# Substitutions in a minibinder against a bacterial cupin type-2 domain-containing protein

Target, a bacterial cupin type-2 domain-containing protein: MSERDLDSLLAANALAAGENFKVVTLGQTREVSHHVVQIRDREAPHIHKDHDVTVVILRGQGYLMWEKERMDLFAGDILFIPRGAAHYFINTHSGPTVALAIYSPPFDGKDTIPVEQP

Starting binder: QKELEELSKIVKLMDALQELVPTLELTDEELKIILEKFVKYLKRYFNVESVKLFKSAGEYWIMVKMRTSGFNIILIARFGNPESAEKEKKR

Binding was never measured, and every structure and outcome described here is a computed prediction.

## The paired strands and target E69

The first mutant carried I73M and I76F. In the binder's third strand, I73 had rested on target I78, while I76 lay against target W66 and P82 and shared backbone hydrogen bonding with F80. Predicted binding was weaker, and the starting design remained the incumbent, the best so far. The mutant could not be placed confidently on the target, leaving the cause unresolved.

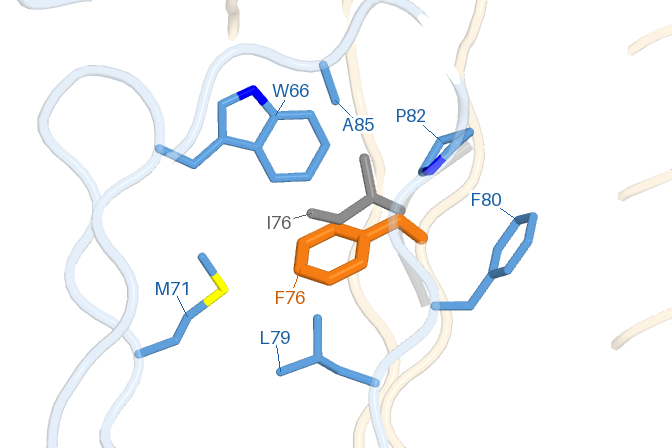
Binder I76F near target W66, F80 and P82, with the old side chain gray, the new one orange and target residues blue. The close-ups each come from a single predicted structure, whose polar contacts are dashed; the text goes by what most predictions agree on, which may be fewer bonds.

K52A was combined with I74M. Binder K52 had formed a salt bridge with target E69, and binder I74 had touched target M71 and L79 while pairing with the backbone of I78 and F80. The result was a predicted loss, with no reliable model of the complex. Removing the charge or altering the packing beside the paired strands could have been responsible.

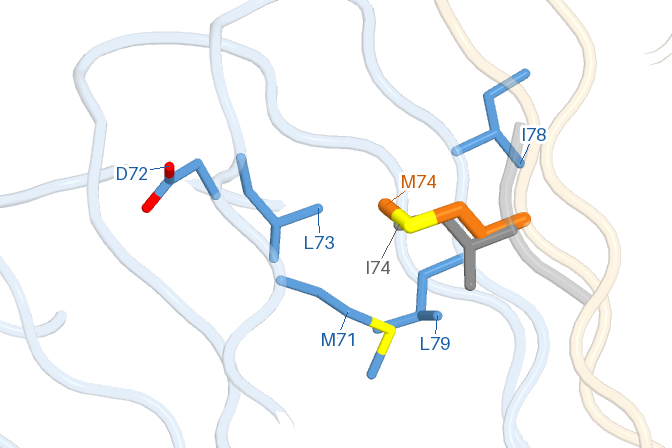
Binder I74M near target M71, I78 and L79.

F54L and I74K replaced binder F54, which covered target W66, E67 and E69, and the same I74. Predicted binding weakened, and the binder's placement was again uncertain. A charge beside nonpolar target M71 and L79 may have been costly, although lysine was not tested alone.

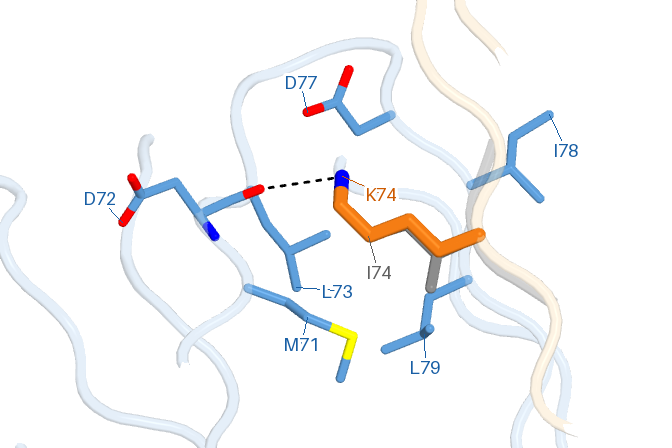
Binder I74K near target M71, I78 and L79.

K52R exchanged the lysine paired with target E69 for arginine. Predicted binding was essentially unchanged, and the incumbent stayed. Arginine kept the salt bridge, suggesting that either cation could serve, though its packing on E69 lapsed, as did that of binder M63 on target W66.

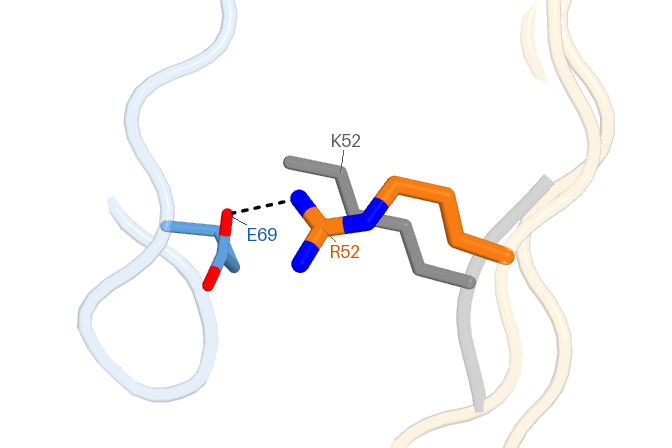
Binder K52R beside target E69.

## The rims at target A75, E67 and E69

F71K replaced a binder phenylalanine that lay on target G76 and I78. It gave a predicted gain and was carried forward. The lysine still touched G76, left I78 and hydrogen-bonded to the backbone of target A75. A flexible donor probably suited this loop backbone better than a ring with no polar group.

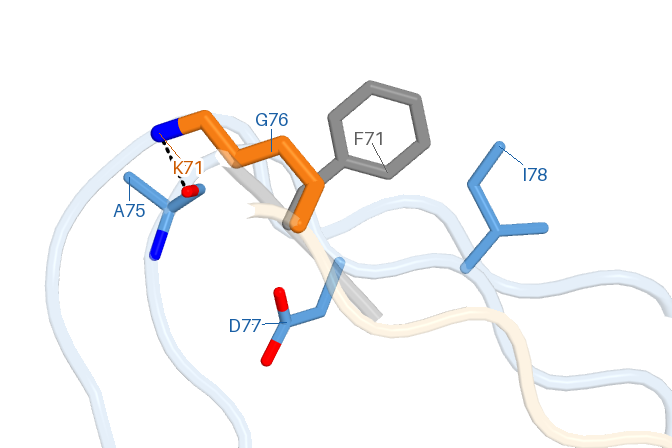
Binder F71K near target A75, G76 and I78.

The next mutant combined F54A, S56R and M66K. In the incumbent, binder F54 touched target W66 and E69, S56 hydrogen-bonded to target E67, and binder M66 had no stable contact. Predicted binding was stronger, and all three were kept. R56 formed a salt bridge with target E67, reached A86 and P118, and hydrogen-bonded to the E116 backbone. A54 fitted against target W66 and E67, while binder K66 stayed off the interface. Binder K52 traded its salt bridge with target E69 for packing. Arginine's charge and reach, and the smaller residue at 54, were plausible but unseparated contributors.

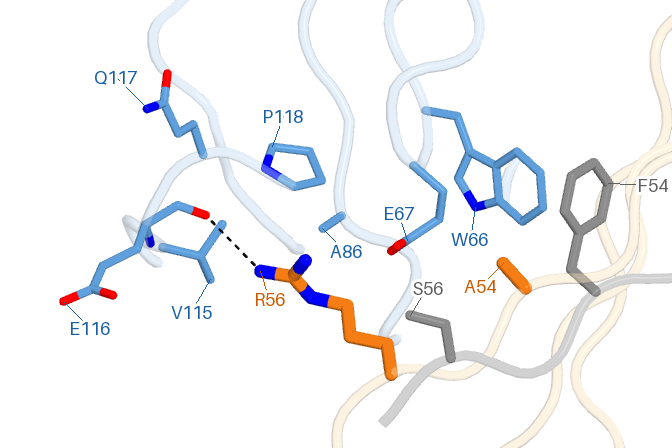
Binder S56R and F54A near target W66, E67, A86, E116 and P118.

S50K and K65H altered binder S50, which had no lasting target contact, and K65, which grazed target D72. This pair produced a predicted gain and became part of the incumbent. K50 formed a salt bridge with target E69, H65 only brushed target M71, and binder M63 gained contact with E69. Restoring a charge partner to that glutamate was the likeliest explanation, though neither substitution was isolated.

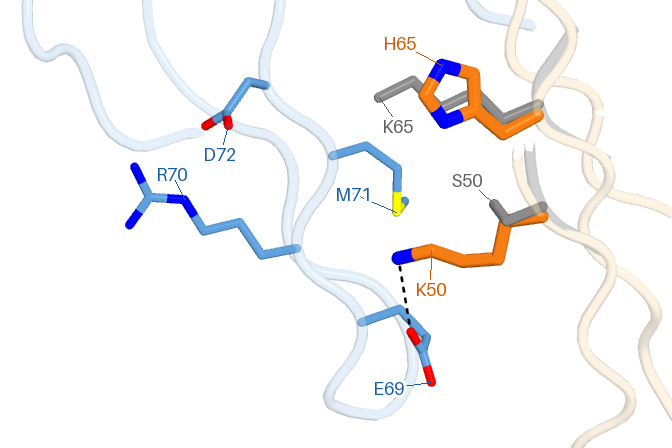
Binder S50K and K65H near target E69, M71 and D72.

## The surface from target W66 to I78 and P82

N72K was paired with I76F. Binder N72 had hydrogen-bonded to target D77 and paired with the I78 backbone, while binder I76 touched target W66, P82 and the F80 backbone. The predicted loss was large. K72 kept its backbone pairing and added a salt bridge to target D77 and a hydrogen bond to the D72 backbone. F76 reached target L64 and I81 but lost the backbone bond to F80, and binder M63 left target E69. The ring may have been too bulky for the paired strands, although the lysine could also have contributed.

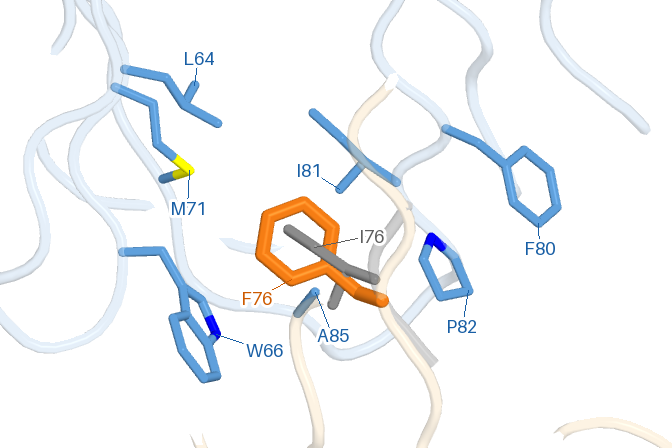
Binder I76F near target L64, W66, F80, I81 and P82.

W61F and T68V replaced binder W61, which lay over target W66, G84 and A85, and T68, which had no stable contact. Predicted binding strengthened, and both were retained. F61 kept those contacts and added target P82, while V68 stayed off the interface. Binder R78 came against target P82 and R83 despite the neighboring positive charge, and binder R56 lost its contacts with target E116 and P118 and its packing on E67. The smaller ring may have seated better against the loop, but an indirect effect of V68 was not excluded.

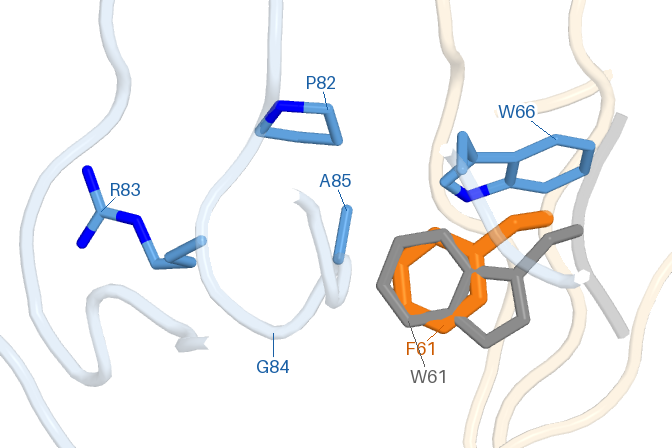
Binder W61F near target W66, P82, G84 and A85.

K37G, R67K and I73V were introduced together. Of the original binder residues, only I73 had a steady partner, target I78. There was no appreciable predicted change, and the incumbent stood. V73 scarcely reached I78 and the other two remained off the interface, suggesting that this contact mattered little.

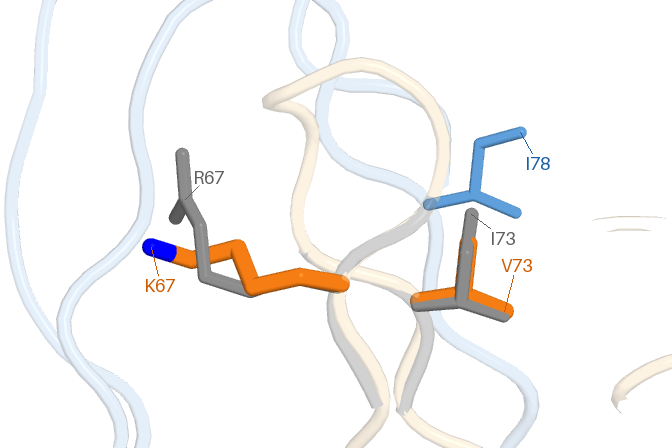
Binder I73V and R67K, with target I78.

K52R and I76Y changed binder K52, then resting on target W66 and E69, and I76, on target W66 and P82. Predicted binding was much weaker. R52 added a salt bridge to target E69, and Y76 extended to target L64 and I81 while keeping the F80 backbone bond. Binder H65 met target M71, and M63 left target E69. Because K52R alone had been neutral in an earlier design, tyrosine was the likelier cause. As with phenylalanine, bulk at 76 may have strained the fit despite the wider contact.

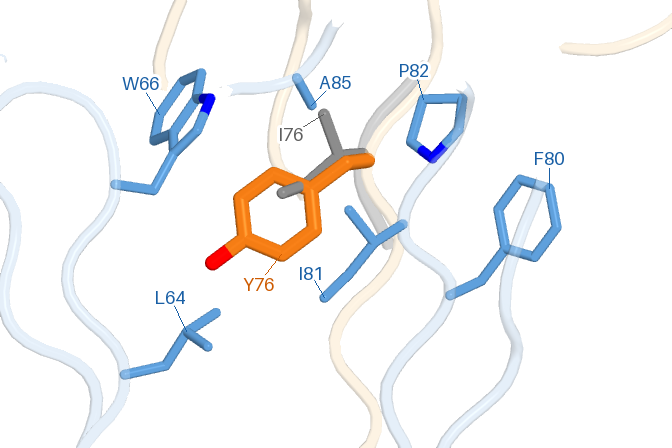
Binder I76Y near target L64, W66, F80, I81 and P82.

A54L enlarged the binder alanine facing target W66 and E67. A predicted loss followed. Leucine touched the same residues, but binder M63 lost contact with target E69 while binder K52 regained its salt bridge there. The larger side chain may have disturbed neighboring packing, consistent with the earlier predicted gain that included F54A.

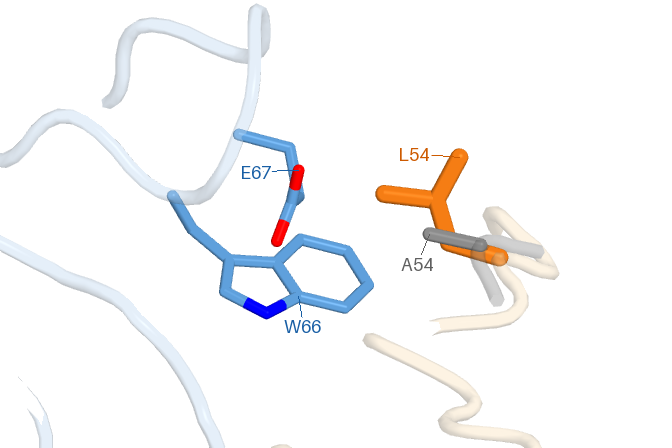
Binder A54L beside target W66 and E67.

I73V was combined with K90R, changing the binder's contact with target I78 and a helix lysine with no steady partner. Predicted binding held level, and neither was kept. Valine only skimmed I78, and R90 found no partner, so the interface was little altered.

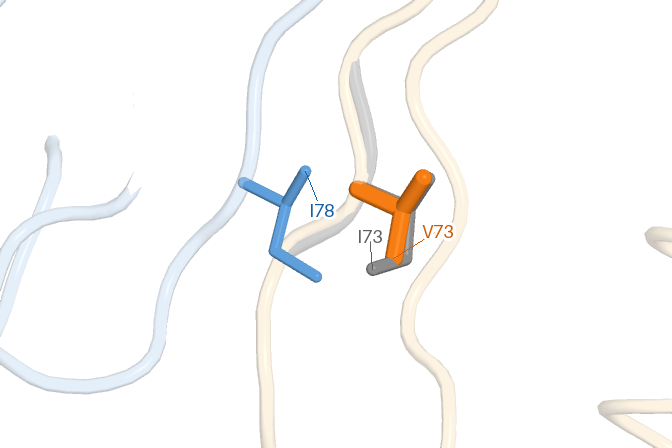
Binder I73V beside target I78.

Another mutant joined I62V, at a binder position without stable target contact, to I73V opposite target I78. The prediction hardly moved, leaving the incumbent in place. V62 stayed off the interface and V73 made marginal contact, so both positions appeared to tolerate losing a methylene group.

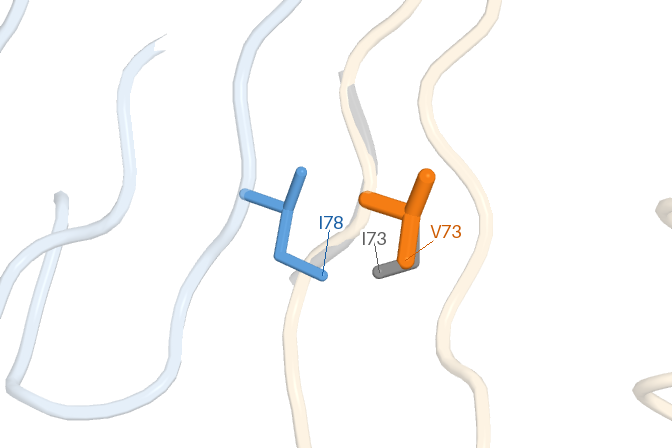
Binder I73V facing target I78.

## The faces over target W66, M71 and I78

A54I, F61S and M63F changed three binder residues surrounding target W66. A54 had also touched target E67, F61 the P82–A85 loop, and M63 target E69 and M71. This mutant suffered a large predicted loss. I54 kept alanine's partners, S61 retained only W66, and F63 lost E69. Binder R56 shifted from target A86 toward E67 and P118, and binder K52 formed a salt bridge with E69. Uncovering the loop and adding bulk at 54 and 63 could each have contributed.

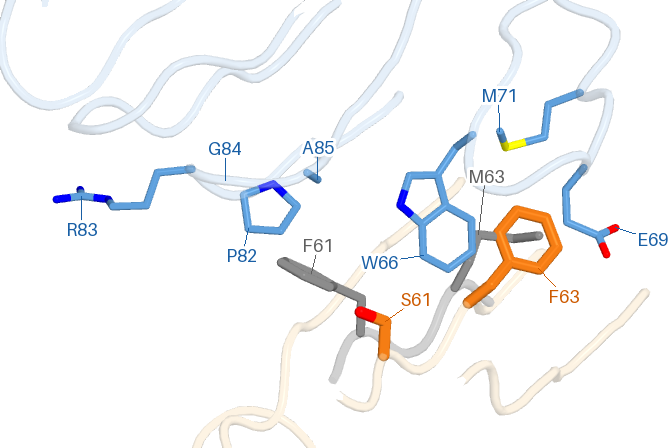
Binder F61S and M63F near target W66, E69, M71, P82, G84 and A85.

I73V alone shortened the binder side chain resting on target I78. Predicted binding was about the same, and isoleucine stayed. The contact became marginal, directly supporting the inference that close packing here contributed little.

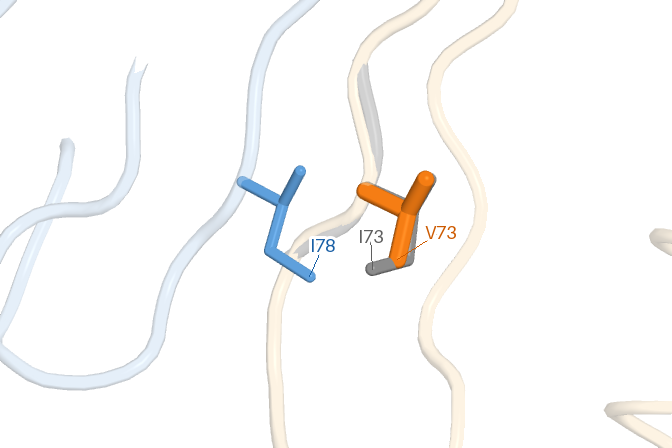
Binder I73V next to target I78.

L53M, R56K and F61H were tested together. Binder L53 had no steady partner, R56 engaged target E67 and A86, and F61 covered target W66, P82, G84 and A85. Predicted binding came out weaker. M53 stayed off the interface, K56 kept the E67 salt bridge but lost A86, and H61 touched only A85. Binder K52 again formed a salt bridge with target E69. As with serine, a more polar residue at 61 covered less of the nonpolar patch, a likely but unisolated cause.

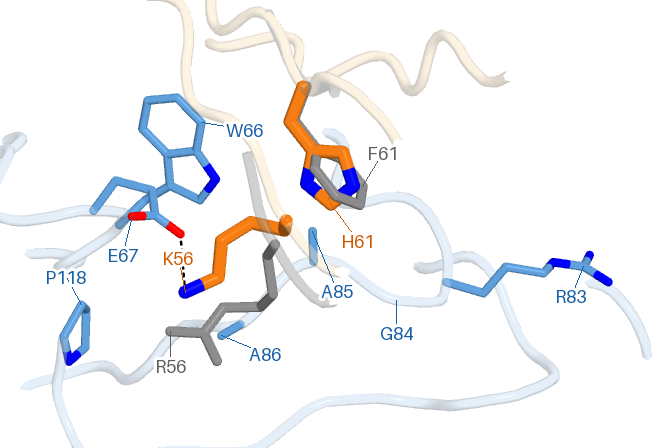
Binder F61H and R56K near target W66, E67, G84, A85 and A86.

H65F, K71H and I76G replaced binder H65, by then without a stable partner; K71, bonded to the target A75 backbone; and I76, on target W66 and P82. The outcome was a predicted loss. F65 gained contact with target M71, but H71 lost the A75 bond and G76 of the binder kept only its backbone pairing with target F80. Binder M63 left target E69, while binder K52 and N72 gained polar contacts with target E69 and D72, respectively. The lost packing at 76 and hydrogen bond at 71 probably outweighed these additions.

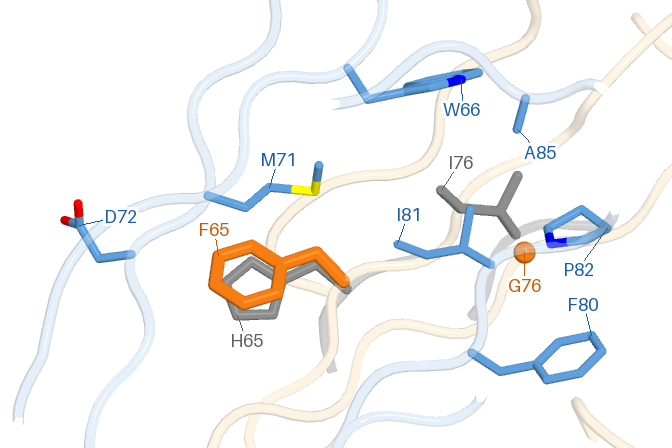
Binder I76G and H65F near target W66, M71, F80 and P82.

## The resulting interface

The best design carried S50K, F54A, S56R, W61F, K65H, M66K, T68V and F71K. Its predicted binding was far stronger than that of the starting design, and its interface was modelled with confidence.

Final binder: QKELEELSKIVKLMDALQELVPTLELTDEELKIILEKFVKYLKRYFNVEKVKLAKRAGEYFIMVHKRVSGKNIILIARFGNPESAEKEKKR

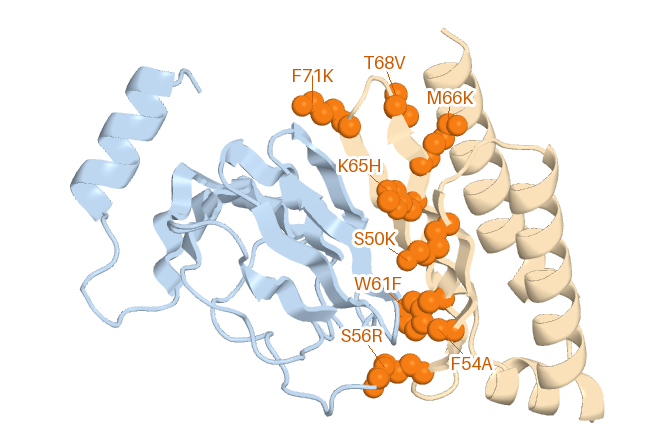
The final complex, with the target pale blue, the binder pale orange and side chains differing from the start shown as orange spheres.

The predictions favored a binder strand paired with the backbone of target I78 and F80 through N72, I74 and I76, with nonpolar side chains around target W66. Isoleucine was preferred at binder 74 and 76, phenylalanine at 61 and methionine at 63, although these preferences came from combined substitutions. Alanine outperformed leucine at 54 in a direct comparison, and 73 accepted either isoleucine or valine.

At the rims, the predictions favored long cationic side chains: binder K50 for target E69, R56 for target E67, and K71 for the target A75 backbone, the last supported by a single substitution. They argued against aromatics or glycine at binder 76, polar residues at 61, larger residues at 54, and methionine or lysine at 74. Extra salt bridges did not rescue predicted binding in mutants that also disturbed the packing around target W66.